Scientist: A methionine at the very tip of the target's chain sits in this site, just ahead of a strand. The target is a glyoxalase/fosfomycin resistance/dioxygenase domain-containing protein from Flaviflexus, possibly one domain of it.

Target: MQLIPILVVEDDNAALDFYTKVFQADIKKVHRNTTQISVQGYAIAIRKADDRDACSDEHGIILLIETAAPDVLAEAAIKHGAEKITDVDDHETGIRAGRIRDPFGFQWILSTPAPL

Starting minibinder, 63 residues: SLVLYFLVDTPTTLFAIRVRFERRGGGIVVYVDHEEDDPPTPEQLRLMQEVKDLFEEIVRRLQ

Co-folded model of the target and the binder:
């Protein structure tokens, strides 16, 4: 059994376009009004909000992407309408990380992998 | 309250659920709702109970 989290958004086509362009997400399958995508091998799904769903422009969940190139992802995100929360910068442990808010109200930490 | 949406994906079925966390008295109660137009199958009901048990255990460990 896999539990695939669903991100509920007002404009699912715009969200899918953003995640494919910025995170190079792959569309895996569609189930009714829900599109499953893969982001760095992690499964998430995108669903359009209906009248019963609360869709906020601010969400309490923060997602993390481990990437060799956090600067490239952050630049692409901002180019496609994300807001910079924290610059991509070097940290004491040699980790390079930054934080953005996407146009749909989800925040993302873009980080190099943690040292072993 | 907290509401999370999931796809439940298995070799035999794929369906959406809603998990709600509500404060009731001194604890947190977990509800799992079927989020499909059709009624849940017996297999889907069993899987929904497994999800409920999972999140109840997580809630218990965080308290």
């Amino acid at each position: 059994m896999q539990l695939i989290p669903i991100l509920v958004v007002e404009d699912d086509n715009a969200a899918l376009d953003f995640y494919t362009k910025v995170f190079q997400a792959d569309i895996k399958k569609v189930h009714r009004n829900t599109t499953q995508i893969s982001v760095q091998g992690y499964a998430i799904a995108i669903r359009k909000a209906d009248d019963r769903d609360a869709c906020s422009d601010e969400h309490g969940i923060i997602l993390l992407i481990e990437t060799a190139a956090p600067d490239v992802l952050a630049e692409a995100a901002i180019k496609h309408g994300a807001e910079k929360i924290t610059d991509v910068d070097d940290h004491e442990t040699g980790i390079r990380a930054g934080r953005i808010r996407d146009p749909f109200g989800f925040q993302w930490i873009l980080s190099t992998p943690a040292p072993l | 309250s907290l509401v999370l949406y999931f796809l439940v994906d298995t070799p035999t079925t794929l369906f959406a659920i809603r998990v709600r966390f509500e404060r009731r008295g001194g604890g947190i109660v977990v509800y799992v709702d079927h989020e499909e137009d059709d009624p849940p199958t017996p297999e889907q009901l069993r899987l929904m109970q497994e999800v409920k048990d999972l999140f109840e255990e997580i809630v218990r460990r965080l308290q």

Colleague: The structures and changes in binding we discuss are all computed, not measured. The binder's first strand pairs with the target's through backbone hydrogen bonds: binder Y5, L7 and D9 with target I6, I4 and Q2, respectively. Every swap is in the binder.

Scientist: What about D9→E + Q44→M + L45→E + L47→E? D9 forms a salt bridge with target K29, helix residue L47 rests on target M1, and Q44 and L45 make no lasting contact.

Colleague: Predicted affinity is essentially unchanged, so the starting design remains the running best. E9 keeps the bridge, while E47 only grazes M1. Either acid seems to serve at position 9.

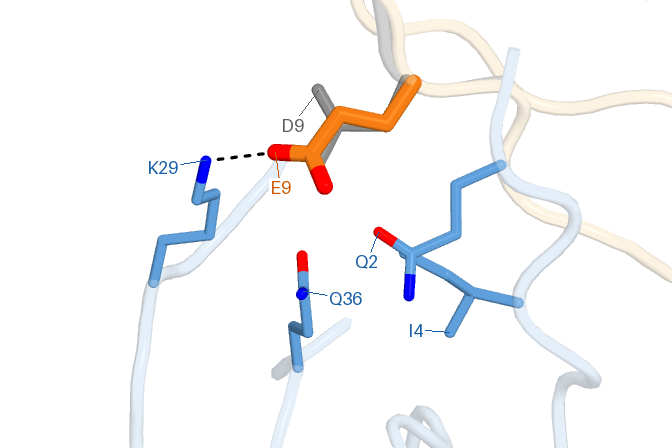
D9→E beside target Q2, I4, K29 and Q36, with the old side chain gray, the new one orange and target residues blue. Here and below, any dashes link polar atoms that lie close in one sampled model; the description keeps to bonds found in a majority of the models.

Scientist: And V8→K + F15→H? V8 lies against target M1, and F15 brushes target H31.

Colleague: This mutant is expected to be a weaker binder. No reliable pose emerges, though lysine's charge plausibly sits poorly beside a greasy methionine.

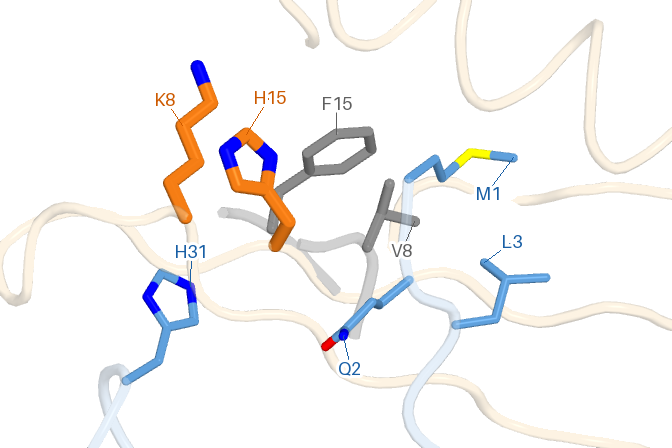
V8→K + F15→H overlaid on the earlier pose, with target M1, L3 and H31.

Scientist: How does L7→F + V8→K + V51→Y fare? L7 contacts target I6, T34 and A45, V8 meets target M1, and V51 covers target M1 and L3.

Colleague: It comes out behind in the prediction, again without a dependable pose. V8→K recurs, but the two added rings might also crowd the interface.

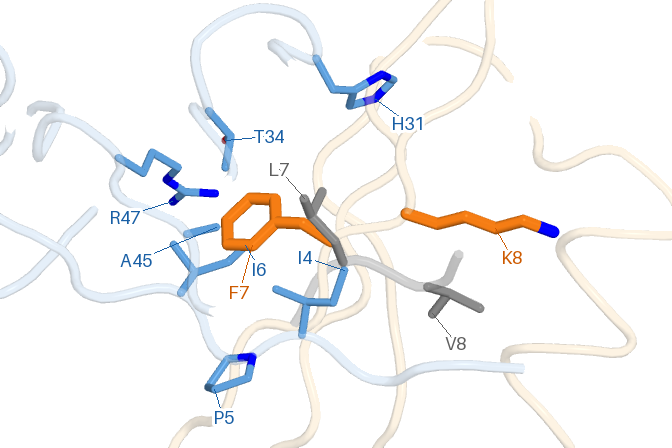
L7→F + V8→K overlaid on the earlier pose, near target I4, I6, T34 and A45.

Scientist: Take Y5→W + F6→L + L7→N + E50→R. Y5 touches target I6, V8 and R47 and hydrogen-bonds to target D53. F6 covers target L3, I4 and P5, L7 lies on target I6, and E50 skims target M1.

Colleague: Predicted affinity falls, and the binder's placement is uncertain. Changing three consecutive strand residues may disturb the pairing, but none can be singled out.

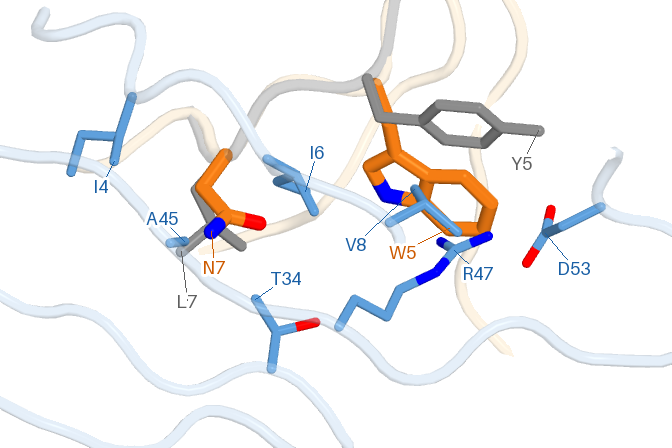
Y5→W + L7→N overlaid on the earlier pose, among target I6, T34, R47 and D53.

Scientist: What of V8→I + D9→E + E35→M? V8 touches target M1, D9 bridges to target K29, and loop residue E35 hardly reaches target R47.

Colleague: Predicted affinity rises sharply, and this becomes the running best. I8 reaches target L3 as well as M1, E9 keeps the bridge, and M35 settles against target R47 and D53. Binder R18 gains a bridge to D53, while Y5 loses its hydrogen bond there. Added nonpolar packing may explain the gain, since D9→E appeared earlier in a neutral mutant.

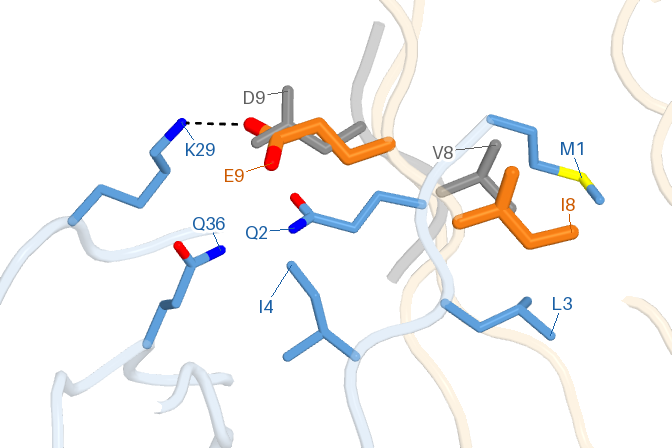
D9→E + V8→I with target M1, Q2, L3, I4 and K29.

Scientist: From there, E9→N + M35→E? E9 pairs with target K29 and leans on target I4, while M35 lies against target R47 and D53.

Colleague: That is predicted to be very damaging. N9 hydrogen-bonds to target Q2 but loses both the bridge and the I4 contact. E35 bridges to R47, yet sits near the like-charged D53. Both swaps could cost something.

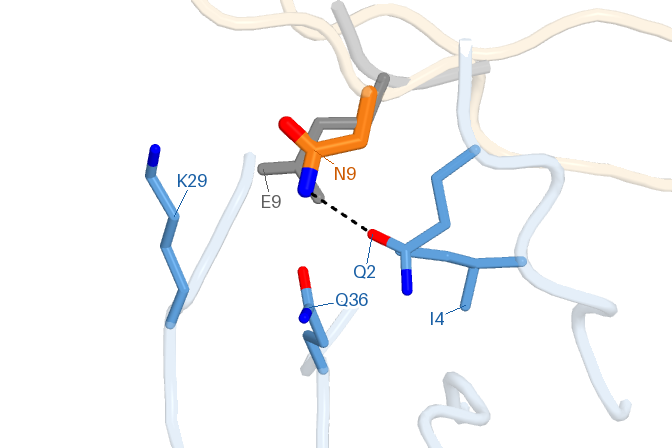
E9→N near target Q2, I4, K29 and Q36.

Scientist: Next is L7→Q + A16→D + Y31→F + D37→N. L7 rests on target I6, T34 and A45, and A16 grazes target I6 and R47. Y31 has no regular partner, and D37 bridges to target R52.

Colleague: These swaps are expected to enhance affinity, and all four join the running best. Q7 hydrogen-bonds to target Q36, as E9 now does. D16 hydrogen-bonds to target T34 and bridges to target R47, N37 bonds to target R32, and F31 stays clear. Y5 regains its bond to target D53. The gain probably comes from matching the polar groups beside the target's strand.

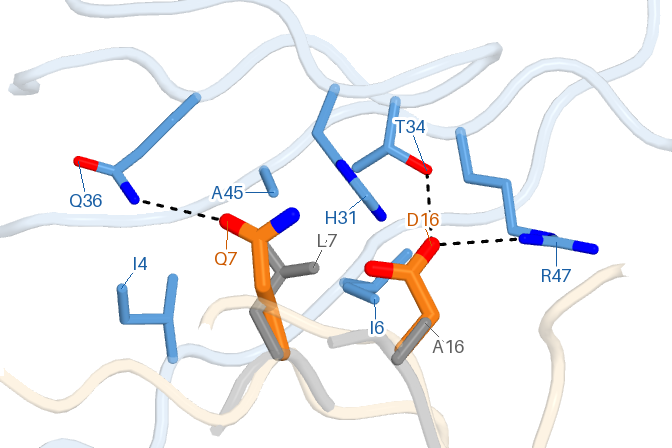
L7→Q + A16→D with target I6, T34, Q36 and R47.

Scientist: And F6→D + M35→D + E50→R? F6 covers target L3, I4 and P5. M35 now lies on target R52, with a backbone bond to target R32, and E50 skims target M1.

Colleague: The mutant falls far behind in the prediction, with no trustworthy pose. An acid replacing a ring on a hydrophobic patch is a likely cause, though not an isolated one.

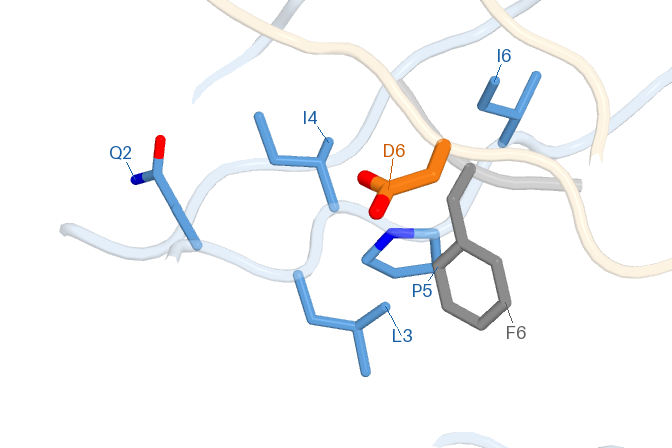
F6→D against target L3, I4 and P5.

Scientist: What happens with M35→K + F55→Y? M35 contacts target R32 and R52, and helix residue F55 touches target L3.

Colleague: Predicted affinity falls steeply. K35 gains a bridge to target D53, but Y55 leaves L3, and binder D16 and R18 lose hydrogen bonds to target T34 and R52. One new charge pair apparently cannot offset those losses.

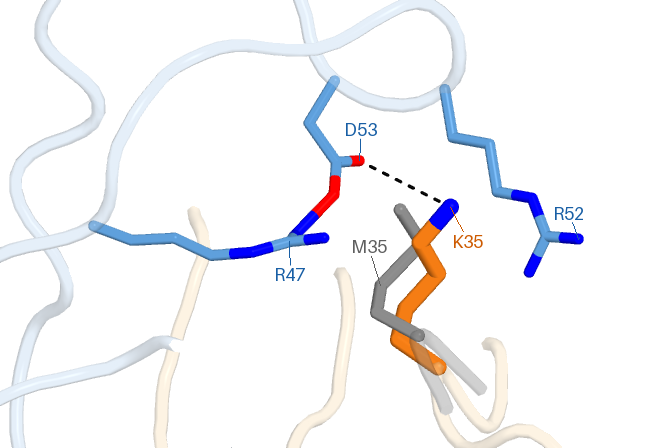
M35→K among target R47, R52 and D53.

Scientist: Consider V3→E + D33→E. Neither old residue has a persistent target contact.

Colleague: The pair is predicted to be advantageous, and the running best takes both. Neither glutamate holds onto the target either, so the contacts leave this gain unexplained.

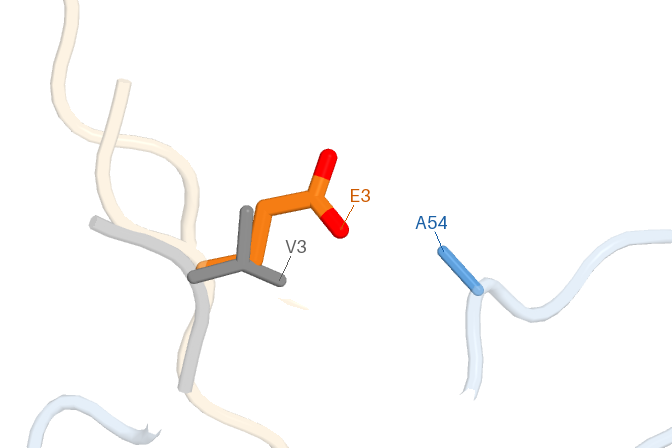
V3→E shown with target A54.

Scientist: How about Y5→H + Q7→W + R18→N? Y5 spans target I6, V8, R47 and D53, Q7 bonds to target Q36, and R18 bonds to the backbone of target R52.

Colleague: This is expected to be a much weaker binder. H5 keeps only I6, and N18 loses touch. W7 spreads over target I4, I6, H31 and T34, but the bonds to Q36 disappear. Extra bulk seems a poor substitute for the lost contacts.

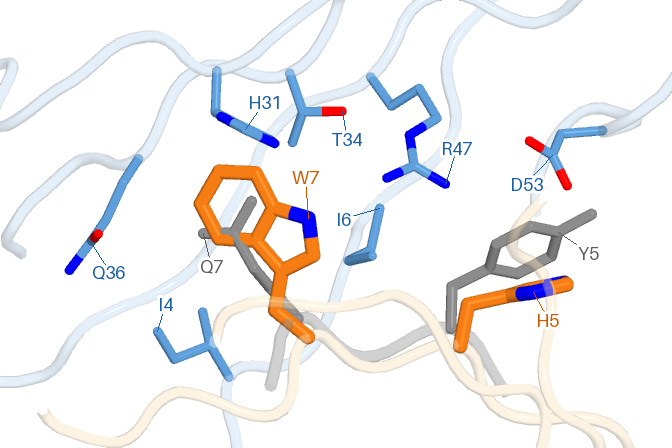
Q7→W + Y5→H with target I6, H31, T34, Q36 and D53.

Scientist: And Y5→D + N37→Q? Y5 hydrogen-bonds to target D53 within that broad contact, and N37 bonds to target R32.

Colleague: They are expected to reduce affinity. D5 bridges to target R47 but approaches the like-charged D53 and loses target V8, while Q37 scarcely reaches R32. Tyrosine may suit this spot because it packs and bonds without adding charge.

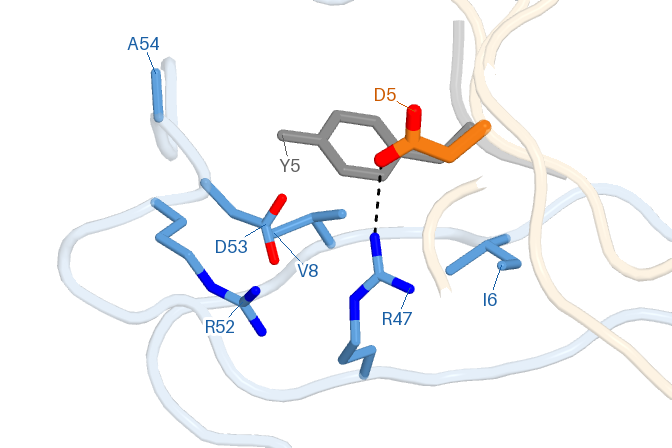
Y5→D near target I6, V8, R47 and D53.

Scientist: What about F6→L + I8→L + E36→S? F6 spans target L3, I4 and P5, and I8 meets target M1. E36 bonds to target H31 and R52 and bridges to target R32.

Colleague: The predicted loss of affinity is large. L8 touches M1 and L3, but L6 retains only L3, and S36 holds nothing. The shorter side chains at 6 and 36 are the likelier causes.

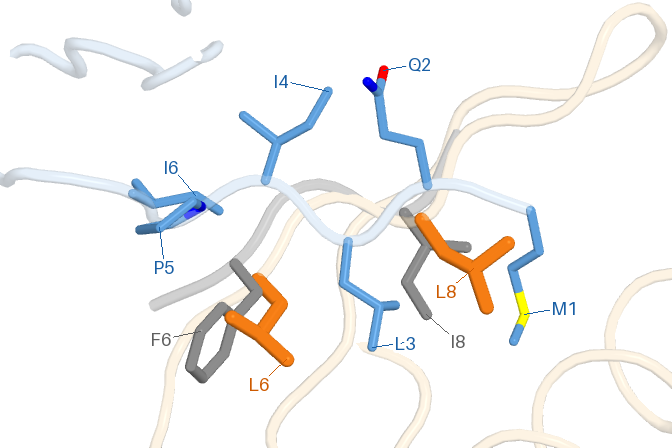
F6→L + I8→L along target M1, L3, I4 and P5.

Scientist: Then D16→A + I17→A? D16 rests on target I6, bonds to target T34 and bridges to target R47, while I17 just brushes target L3.

Colleague: It comes out behind in the prediction. A16 gives up the bond and the bridge, and A17 touches nothing. That suggests D16 contributes, although trimming I17 could also loosen the binder's fold.

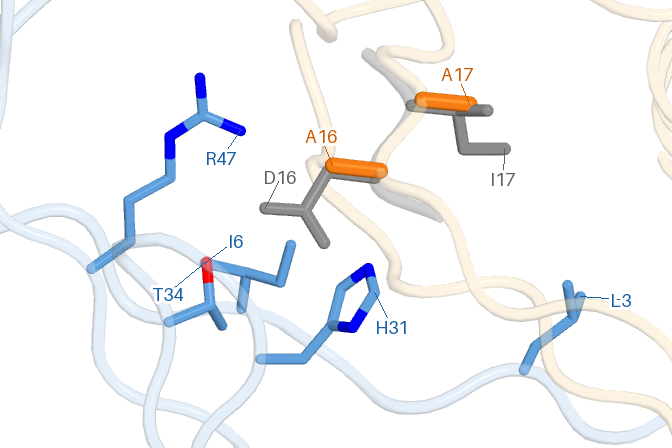
D16→A + I17→A with target L3, I6, T34 and R47.

Scientist: And Q7→W + E9→Q + D16→A + M35→E? Q7 and E9 bond to target Q36, E9 and D16 bridge to target K29 and R47 respectively, and M35 lies on target R52.

Colleague: Predicted affinity drops a long way. W7 packs widely and Q9 still hydrogen-bonds to K29, but A16 and E35 only graze the target. Losing both bridges and the Q36 bonds probably outweighs the added packing.

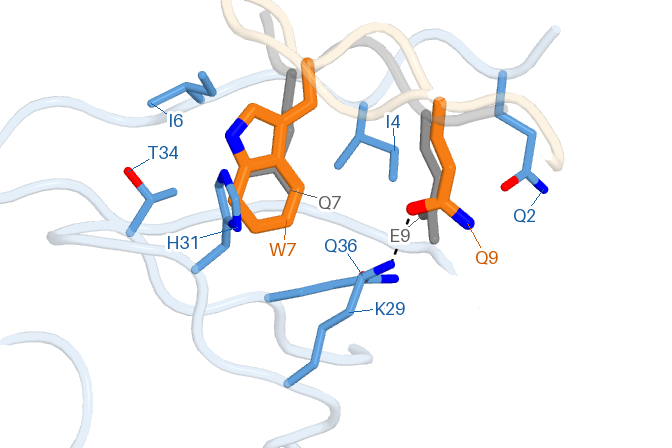
Q7→W + E9→Q among target I4, K29, H31, T34 and Q36.

Scientist: Take F6→A + R18→K + V51→E. F6 covers target L3, I4 and P5, R18 bonds to target R52, and V51 rests on target M1.

Colleague: The combination is predicted to be severely damaging, and no convincing pose forms. Removing the ring and putting a charge near M1 plausibly undermines the hydrophobic patch.

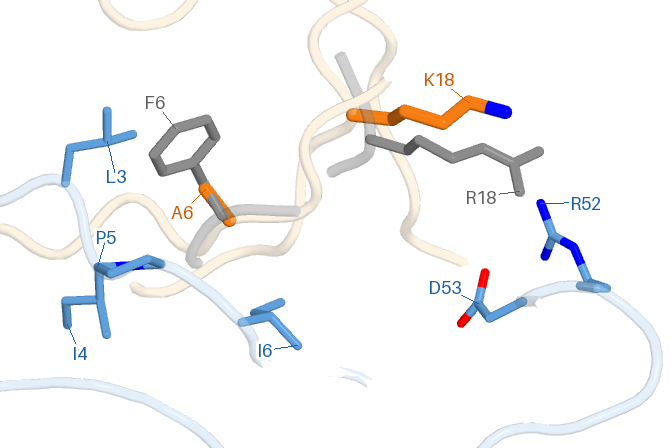
F6→A + R18→K with target L3, I4, P5, R52 and D53.

Scientist: What of Q7→R + M35→I? Q7 bonds to target Q36, and M35 contacts target R32 and R52.

Colleague: This mutant is expected to bind far more weakly. R7 lies across target I4, I6 and T34, but neither it nor E9 bonds to Q36. I35 loses methionine's contacts and merely skims target R47. Arginine may be too long here, and branched isoleucine too stiff.

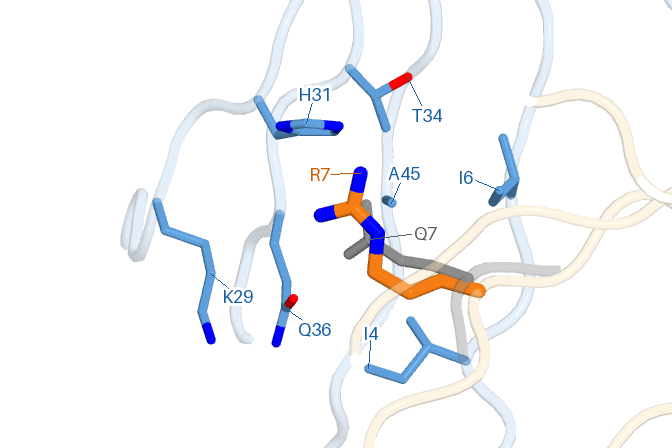
Q7→R near target I4, I6, T34 and Q36.

Scientist: Which design is best overall?

Colleague: The one carrying V3→E + L7→Q + V8→I + D9→E + A16→D + Y31→F + D33→E + E35→M + D37→N. It is predicted to bind far more strongly than the start, with a confidently modelled interface.

Final design: SLELYFQIETPTTLFDIRVRFERRGGGIVVFVEHMENDPPTPEQLRLMQEVKDLFEEIVRRLQ

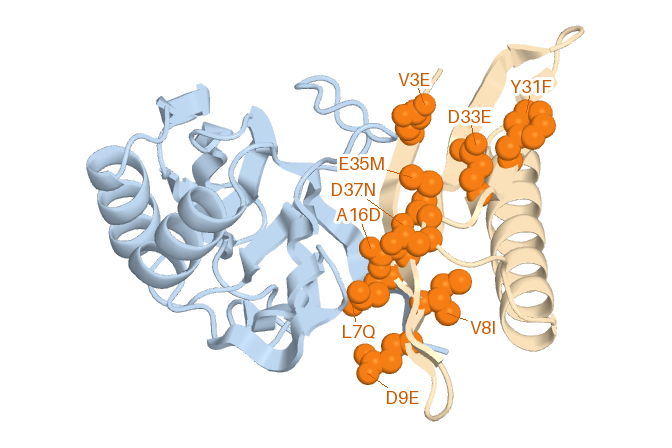
The whole final complex, with the target pale blue, the binder pale orange and side chains changed from the start as orange spheres.

Scientist: So what does this target want from a binder?

Colleague: The predictions favor a strand paired with target Q2, I4 and I6. One face is hydrophobic, with binder F6 and I8, backed by V51 and F55, covering target M1 through P5. The other wants matched polar groups: Y5 for target D53, Q7 for target Q36, an acid at 9 for target K29, and D16 for target T34 and R47. Binder R18, M35, E36 and N37 hold the region around target R32 and R52.

They disfavor charges on the hydrophobic face, smaller residues at 6, aromatics or arginine at 7, and charged or branched replacements for M35. Since the swaps always come in groups, each single preference remains an inference.